# Fitting an antibody to the helices of CFEM1

The site on the CFEM domain of effector CFEM1, from Marssonina brunnea f. sp. multigermtubi, posed a mixed chemical problem. Its helices and their short connecting loop placed aliphatic side chains beside hydroxyl groups and adjacent glutamates, so an antibody Fv had to cover greasy surface without stranding polar groups. All structures and binding effects described here were predicted by computation, and none was measured.

Target sequence: QSTAELAAQIPSCAQTCLATAITGAGCTAGDYACQCGTSQNTITASATPCVISACTSEEALNTQRTTSQICALVAAGSASSPSASSSASASASSSAS

Starting Fv: VH: QVQLVQSGAEVKKPGASVKVSCKASGYTFAKYAIEWVRQAPRQGLEWMGEIDPKYGSTRLNQKFKDRVTMTRDTSTSTVYMELSSLRSEDTAVYYCAREKFIGIIAYWGQGTLVTVSS VL: DIVMTQTPLSLSVTPGQPASISCRSSQSIKRIFGLNPLYWYLHKPGQPPQLLIYEISKRASGVPDRFSGSGSGTDFTLKISRVEAEDVGVYYCMQFDEDPFTFGGGTKVEIK

Modelled complex:
Amino acid sequence: QSTAELAAQIPSCAQTCLATAITGAGCTAGDYACQCGTSQNTITASATPCVISACTSEEALNTQRTTSQICALVAAGSASSPSASSSASASASSSAS
Amino acid sequence: QVQLVQSGAEVKKPGASVKVSCKASGYTFAKYAIEWVRQAPRQGLEWMGEIDPKYGSTRLNQKFKDRVTMTRDTSTSTVYMELSSLRSEDTAVYYCAREKFIGIIAYWGQGTLVTVSS
Amino acid sequence: DIVMTQTPLSLSVTPGQPASISCRSSQSIKRIFGLNPLYWYLHKPGQPPQLLIYEISKRASGVPDRFSGSGSGTDFTLKISRVEAEDVGVYYCMQFDEDPFTFGGGTKVEIK
């Protein structure tokens, strides 16, 4: 799946929260390198209260899984890291971005 | 204000099924998942699964997957857990509980004793 | 499944003395959505379980400050600085990191 296809799967309640957090962290929509990079922790922290309020636990877990997959693809696309890691630990340390 | 009221105690024979209800009040029913947890005599707590009332979707402990069904009725704000093919080992108190967010479970029903005896 | 191993299985404590309960997970407990998914519950006979500690160390509403949690990785501890009669029951750690959610085997605390 592409990053765009994965991003479309994020529940709408979380997409609203993420849009605000992404803009607040200085990233643009679709700039996954920015969102998965040094701003990832800021985006996650900013989005979390919104996600807790607006989403069910299932929606939040799906958001975390999907954003982790997006950031894993971004890491693989930078071409210096193994893409076969079964743990997306770099992306799994953050939610919904 | 948040309340989870469960159906009463049941006595069943091996091979039968039991359906426990959990009526929720005092909050927005669709917002929070409902967990089911049981405790057999002299045993610890065991997670059986959860239902998301918004979607009706479930995540079930594989140990019970073939025997447990969880449903909800949004018009009555009630969730149900049905356990089939009962055995004596299924004798337990069954609890429903509301998850605030990812594992934070502060509101519990009063428990339903299910006794399976021949 | 993540196995949660509690020690001791039981404690007999003189009122006013401290108690310490250990919980070890079979793998590291990772953050979910910025949260640490390690919890402590108290189950008193005849009552439903009650949440004591969430996210390793945060006390739930109404829980006295004599209860504290700590730990990281695979090793977690619940401490009761001064055990009171109302603290009698079985204490369980629980992980929410991955399905199935699992509880430790429990630690029964009794007054001596």

H: and L: mark the binder's heavy and light chains, and residues without a prefix belong to the target. Numbering runs sequentially along each chain rather than following an antibody scheme.

## CDR-H2 and the acidic patch

In trial 1, H:Asp52→Lys was predicted to weaken binding relative to the starting design. The aspartate had hydrogen-bonded to Thr56 and rested against Glu58, despite their like charges. Lysine offered an opposite charge, yet the complex could no longer be placed reliably. Possibly the longer side chain did not fit the space.

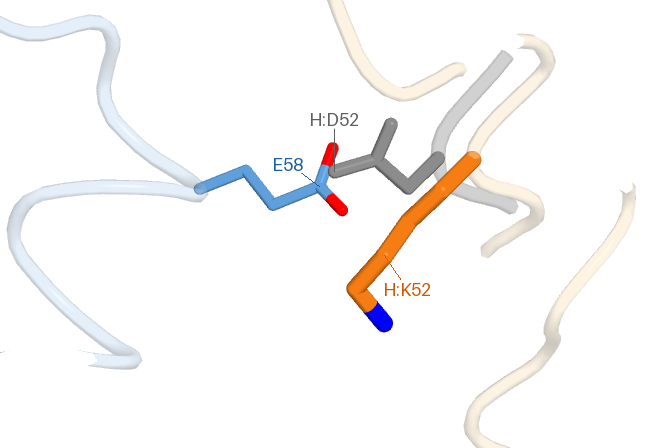
H:Asp52→Lys near Glu58, with the old binder overlaid on the new pose, the old side chain gray, the new one orange and target residues blue. Here and below, any dashes link polar atoms that lie close in one sampled model; the text goes by what most predictions agree on, which may be fewer bonds.

## The light-chain loops

Trial 2, L:Phe33→Leu, gave slightly higher predicted affinity and became the current lead. In CDR-L1, the phenylalanine had lain against Val51, Ala60 and Gln64, with a backbone hydrogen bond to Gln64. Leucine gave up Val51, kept the rest and added a backbone hydrogen bond to Thr48. A smaller hydrophobe may have let the loop settle closer to the helices.

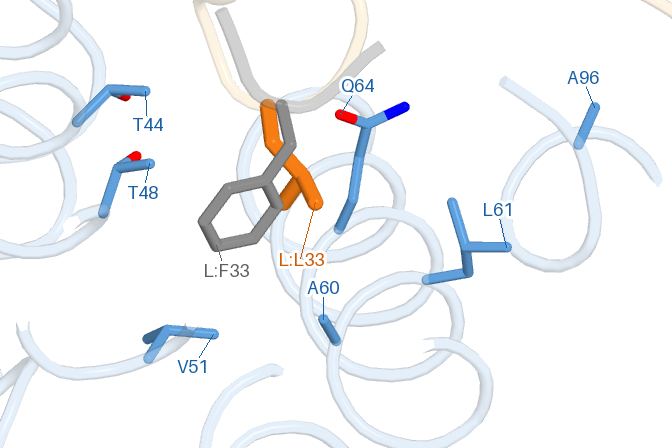
L:Phe33→Leu among target residues including Thr48, Val51, Ala60 and Gln64.

Next door, L:Gly34→Leu was disfavored by the calculation in trial 3. Glycine had only grazed Thr44, and the leucine variant had no dependable binding geometry. The loop perhaps needed glycine's small size or backbone freedom.

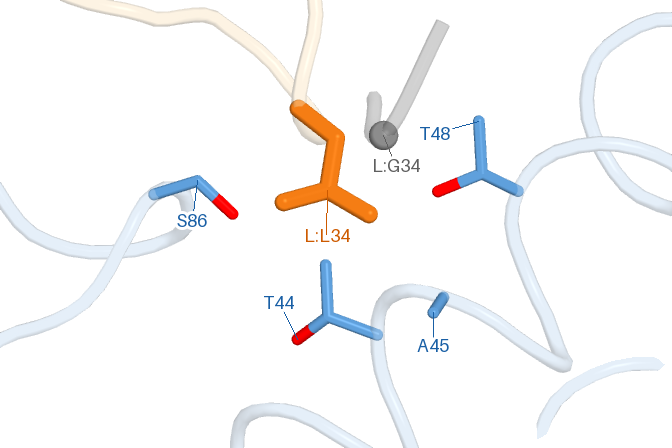
L:Gly34→Leu with Thr44, Ala45 and Thr48.

Trial 4 made L:Asp99→Glu in CDR-L3, and predicted affinity was probably lower, so the swap was dropped. Neither acid touched the target consistently. Elsewhere, the hydrogen bonds from H:Asp52 to Thr56 and from L:Leu33 to Thr48 disappeared, while gains included one from H:Lys31 to the Ser53 backbone. Any cost of the extra methylene therefore seemed indirect.

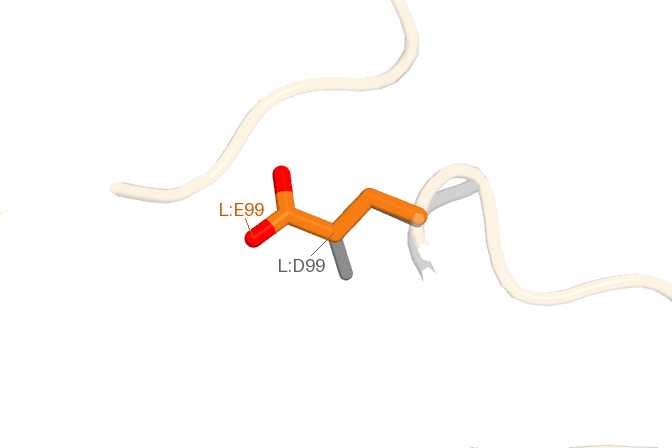
L:Asp99→Glu, with the old binder overlaid on the new pose and no target residue near enough to draw.

## Around target Ser57 and Leu61

The H:Glu99→Thr variant of trial 5 was expected to be a weaker binder. This CDR-H3 glutamate had hydrogen-bonded to Ser57, whereas threonine left the docking uncertain. The swap removed charge, shortened reach and added a branch near the backbone, and this trial could not separate those effects.

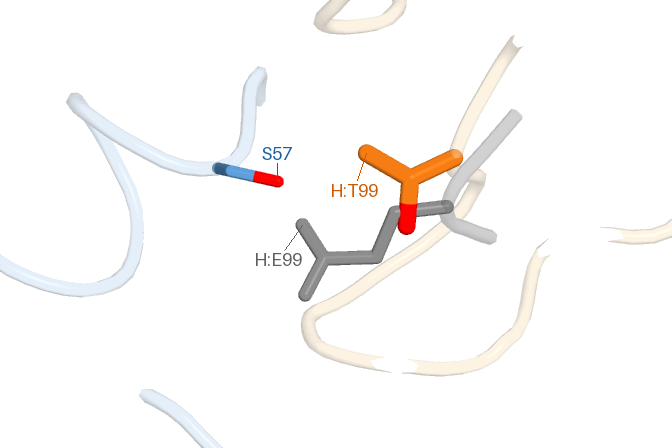
H:Glu99→Thr beside target Ser57.

In trial 6, H:Arg59→Tyr was predicted to impair binding. The CDR-H2 arginine had merely brushed Leu61, and no trustworthy arrangement emerged with tyrosine. So faint a contact did not explain the loss.

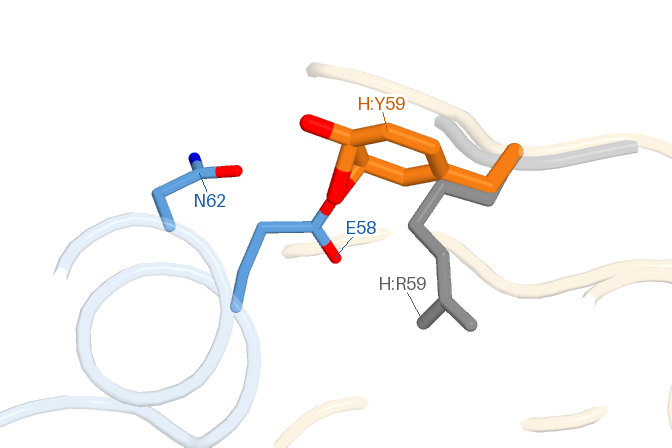
H:Arg59→Tyr with Glu58 and Asn62, the old binder overlaid on the new pose.

Trial 7 tried H:Arg59→Phe, and predicted affinity was again lower than the current lead's. The binding mode was unresolved here too, so tyrosine's hydroxyl was unlikely to have been the whole problem. Arginine's charge or flexibility may have suited this acidic neighborhood better than a rigid ring.

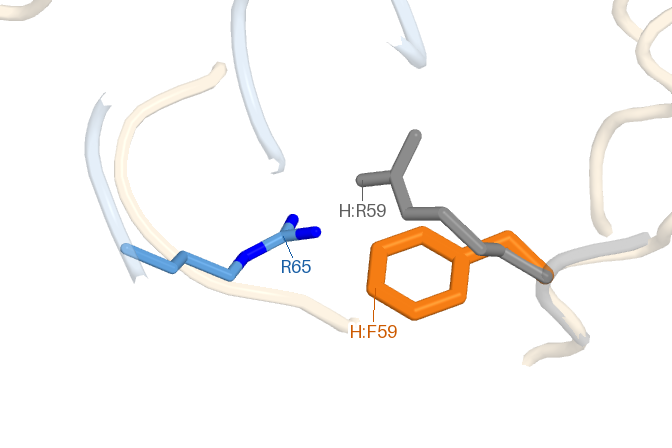
H:Arg59→Phe with Arg65, the old binder overlaid on the new pose.

In trial 8, L:Glu98→Gly was predicted to strengthen binding, and it joined L:Leu33 in the current lead. Neither residue held a lasting contact with the target, but nearby L:Phe96 now packed against Leu61. Glycine may have let CDR-L3 bring that ring onto the hydrophobic side chain, although removing a negative charge could also have helped.

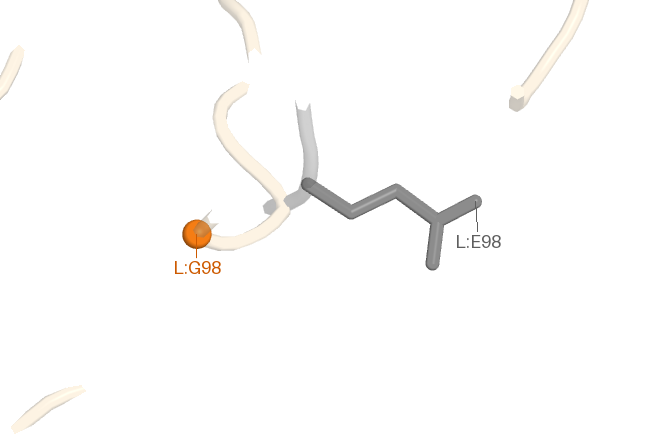
L:Glu98→Gly, with the old binder overlaid on the new pose and no target residue within drawing range.

## CDR-H2 and CDR-H3 along the helix

Trial 9 repeated H:Asp52→Lys on this new background, and predicted affinity was far lower. Aspartate's hydrogen bond to Thr56 and its contact with Glu58 again gave way to an ill-defined complex. On both backgrounds, reversing an apparent charge clash had been counterproductive, which suggested that local fit outweighed simple charge pairing.

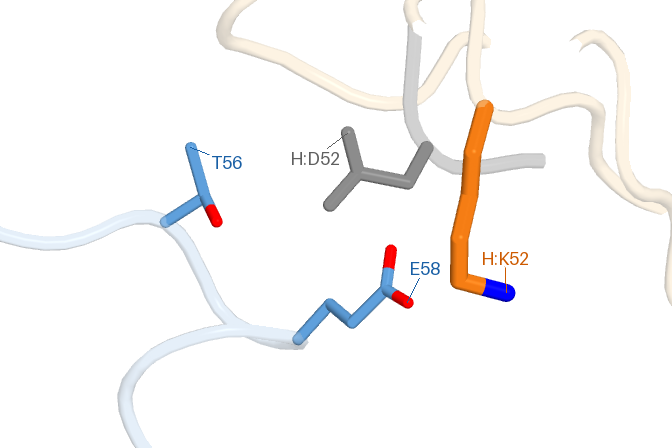
H:Asp52→Lys beside Thr56 and Glu58.

Trial 10, H:Ile102→Leu, left predicted affinity about the same and was not adopted. Both isomers made a backbone hydrogen bond to Ser57 and leaned on Leu61, and leucine also packed against Ser57. Elsewhere, L:Arg31 gained hydrogen bonds to Gln64 and Ser93, but H:Arg59 approached the like-charged Arg65, and some packing on Glu58 and Gln64 was lost. These shifts may have cancelled.

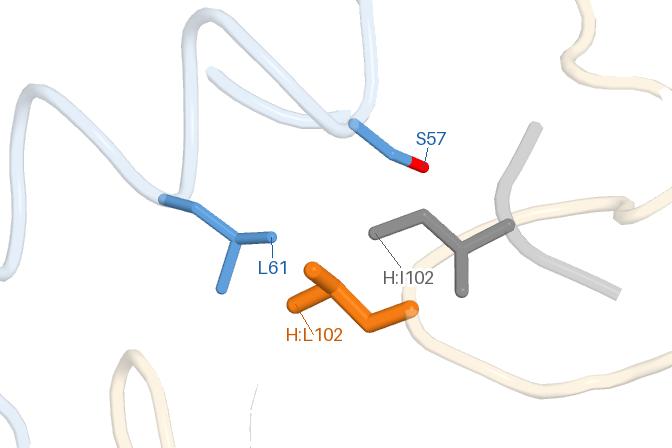
H:Ile102→Leu with target Ser57 and Leu61.

The calculation was similarly indifferent to H:Ser57→Thr in trial 11, and the current lead stood. Serine had hydrogen-bonded to Glu58, which threonine scarcely reached. However, H:Arg59 formed a salt bridge with Glu58, and that glutamate's close charge encounter with H:Asp52 disappeared, plausibly compensating.

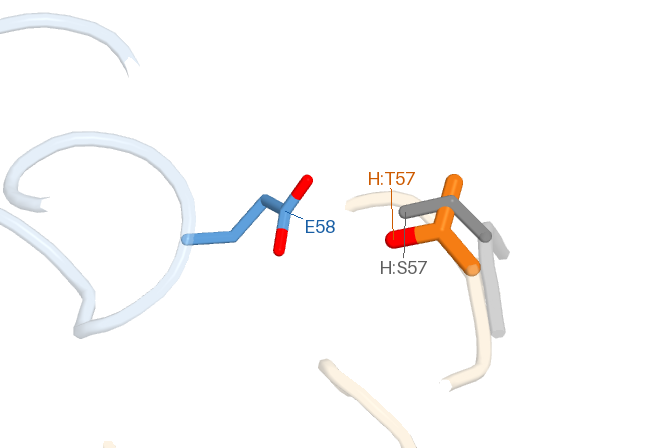
H:Ser57→Thr beside Glu58.

Trial 12 combined H:Phe101→Val with H:Ile102→Asn and was predicted to weaken binding greatly. The phenylalanine had covered Ile52 and Ala60, while the isoleucine had covered Leu61 and made the backbone hydrogen bond to Ser57. The variant found no convincing placement. Shrinking one hydrophobe and making its neighbor polar likely eroded the nonpolar center of the interface, though neither swap could be blamed individually.

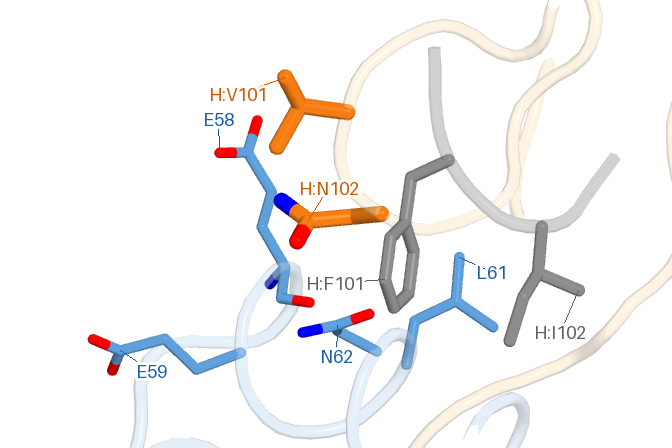
H:Phe101→Val and H:Ile102→Asn with Glu58, Glu59, Leu61 and Asn62, the old binder overlaid on the new pose.

Trial 13 paired H:Gly56→Asp with H:Ile102→Leu and was slightly favored by the calculation, so both entered the current lead. Leucine engaged Ser57 and Leu61 as in trial 10, while neither glycine nor aspartate made a persistent target contact. New packing joined H:Tyr55 to Glu58, H:Phe101 to Val51 and L:Ile32 to Leu61. Because leucine alone had been neutral, the aspartate presumably contributed, by itself or together with leucine, perhaps by adjusting the CDR-H2 turn.

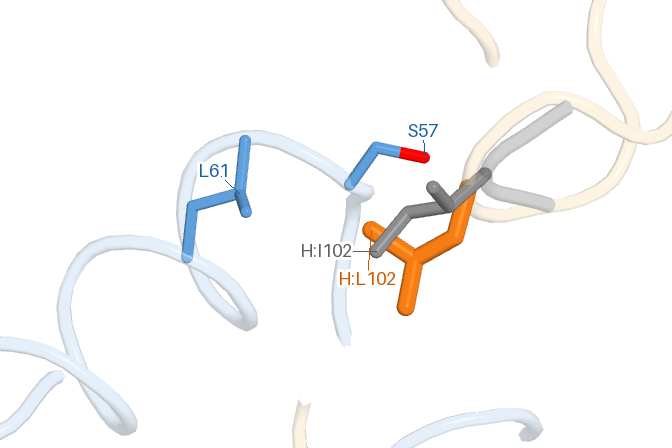
The H:Ile102→Leu swap with target Ser57 and Leu61.

With H:Glu99→Asp in trial 14, predicted affinity was essentially unchanged, and glutamate was retained. The shorter acid lost the hydrogen bond to Ser57, and the packing just gained by H:Tyr55, H:Phe101 and L:Ile32 also vanished. The contacts did not account for this tolerance. Set beside the threonine result, it suggested that negative charge or the absence of beta branching mattered more than the hydrogen bond.

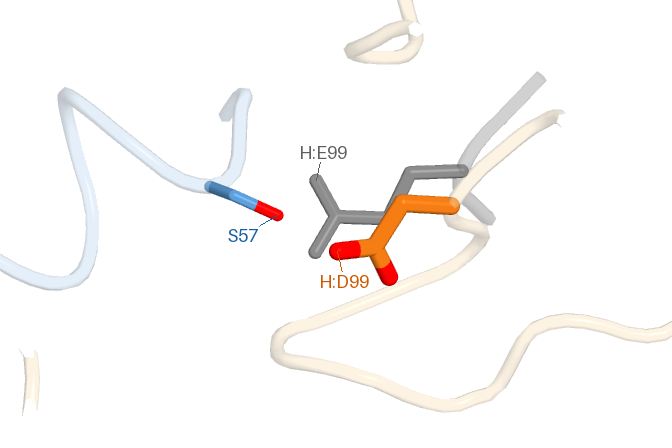
H:Glu99→Asp near target Ser57.

Trial 15 revisited H:Ser57→Thr, which was expected to be neither a stronger nor a weaker binder and was left out. This time threonine preserved the hydrogen bond to Glu58. H:Tyr55 lost its packing on that residue, while H:Lys31 reached the Ser53 backbone and CDR-L1 touched Ser97 at the target's tail. Either small hydroxyl residue appeared adequate.

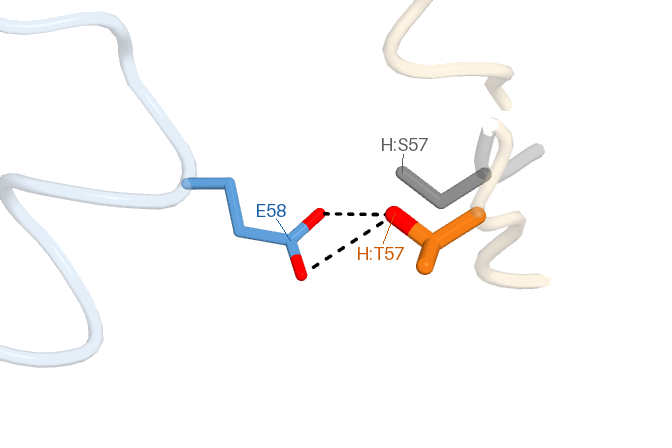
H:Ser57→Thr next to Glu58.

## The assembled interface

The best design overall came from trial 13 and carried L:Phe33→Leu, L:Glu98→Gly, H:Gly56→Asp and H:Ile102→Leu. Its predicted affinity was far higher than that of the start, and its interface was modelled with moderate confidence.

Final Fv: VH: QVQLVQSGAEVKKPGASVKVSCKASGYTFAKYAIEWVRQAPRQGLEWMGEIDPKYDSTRLNQKFKDRVTMTRDTSTSTVYMELSSLRSEDTAVYYCAREKFLGIIAYWGQGTLVTVSS VL: DIVMTQTPLSLSVTPGQPASISCRSSQSIKRILGLNPLYWYLHKPGQPPQLLIYEISKRASGVPDRFSGSGSGTDFTLKISRVEAEDVGVYYCMQFDGDPFTFGGGTKVEIK

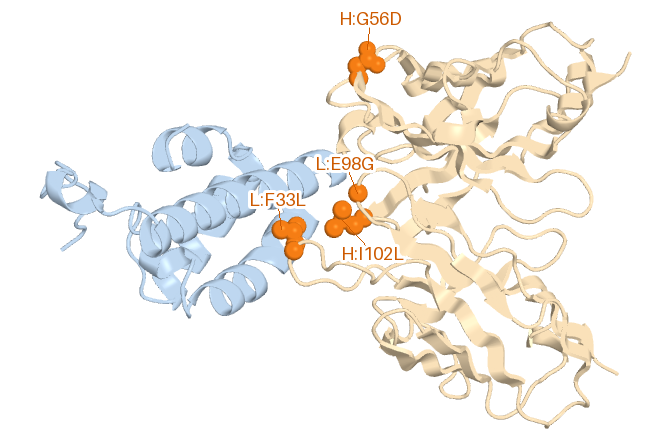
The whole final complex, with the target pale blue, the binder pale orange and side chains that differ from the start as orange spheres.

The predictions favored a binder with a hydrophobic center and a polar rim. H:Phe101 covered Val51, Ile52 and Ala60, while leucine or isoleucine at H:102 met Leu61, joined in the final model by L:Ile32 and L:Phe96. Leucine was slightly preferred to phenylalanine at L:33, against Ala60 and Gln64. Around the rim, H:Lys31 hydrogen-bonded to the Cys55 backbone, and H:Lys54 and H:Tyr55 engaged Glu59, although these binder positions were never varied. Serine or threonine served at H:57, and either acid at H:99. Away from direct contact, the calculation favored glycine at L:98 and, modestly, aspartate at H:56 alongside H:Leu102.

The predictions argued against lysine in place of H:Asp52, aromatic rings in place of H:Arg59, threonine at H:99, leucine in place of L:Gly34 and probably a longer acid at L:99. They also strongly disfavored trading the large hydrophobic pair at H:101 and H:102 for a smaller, more polar one.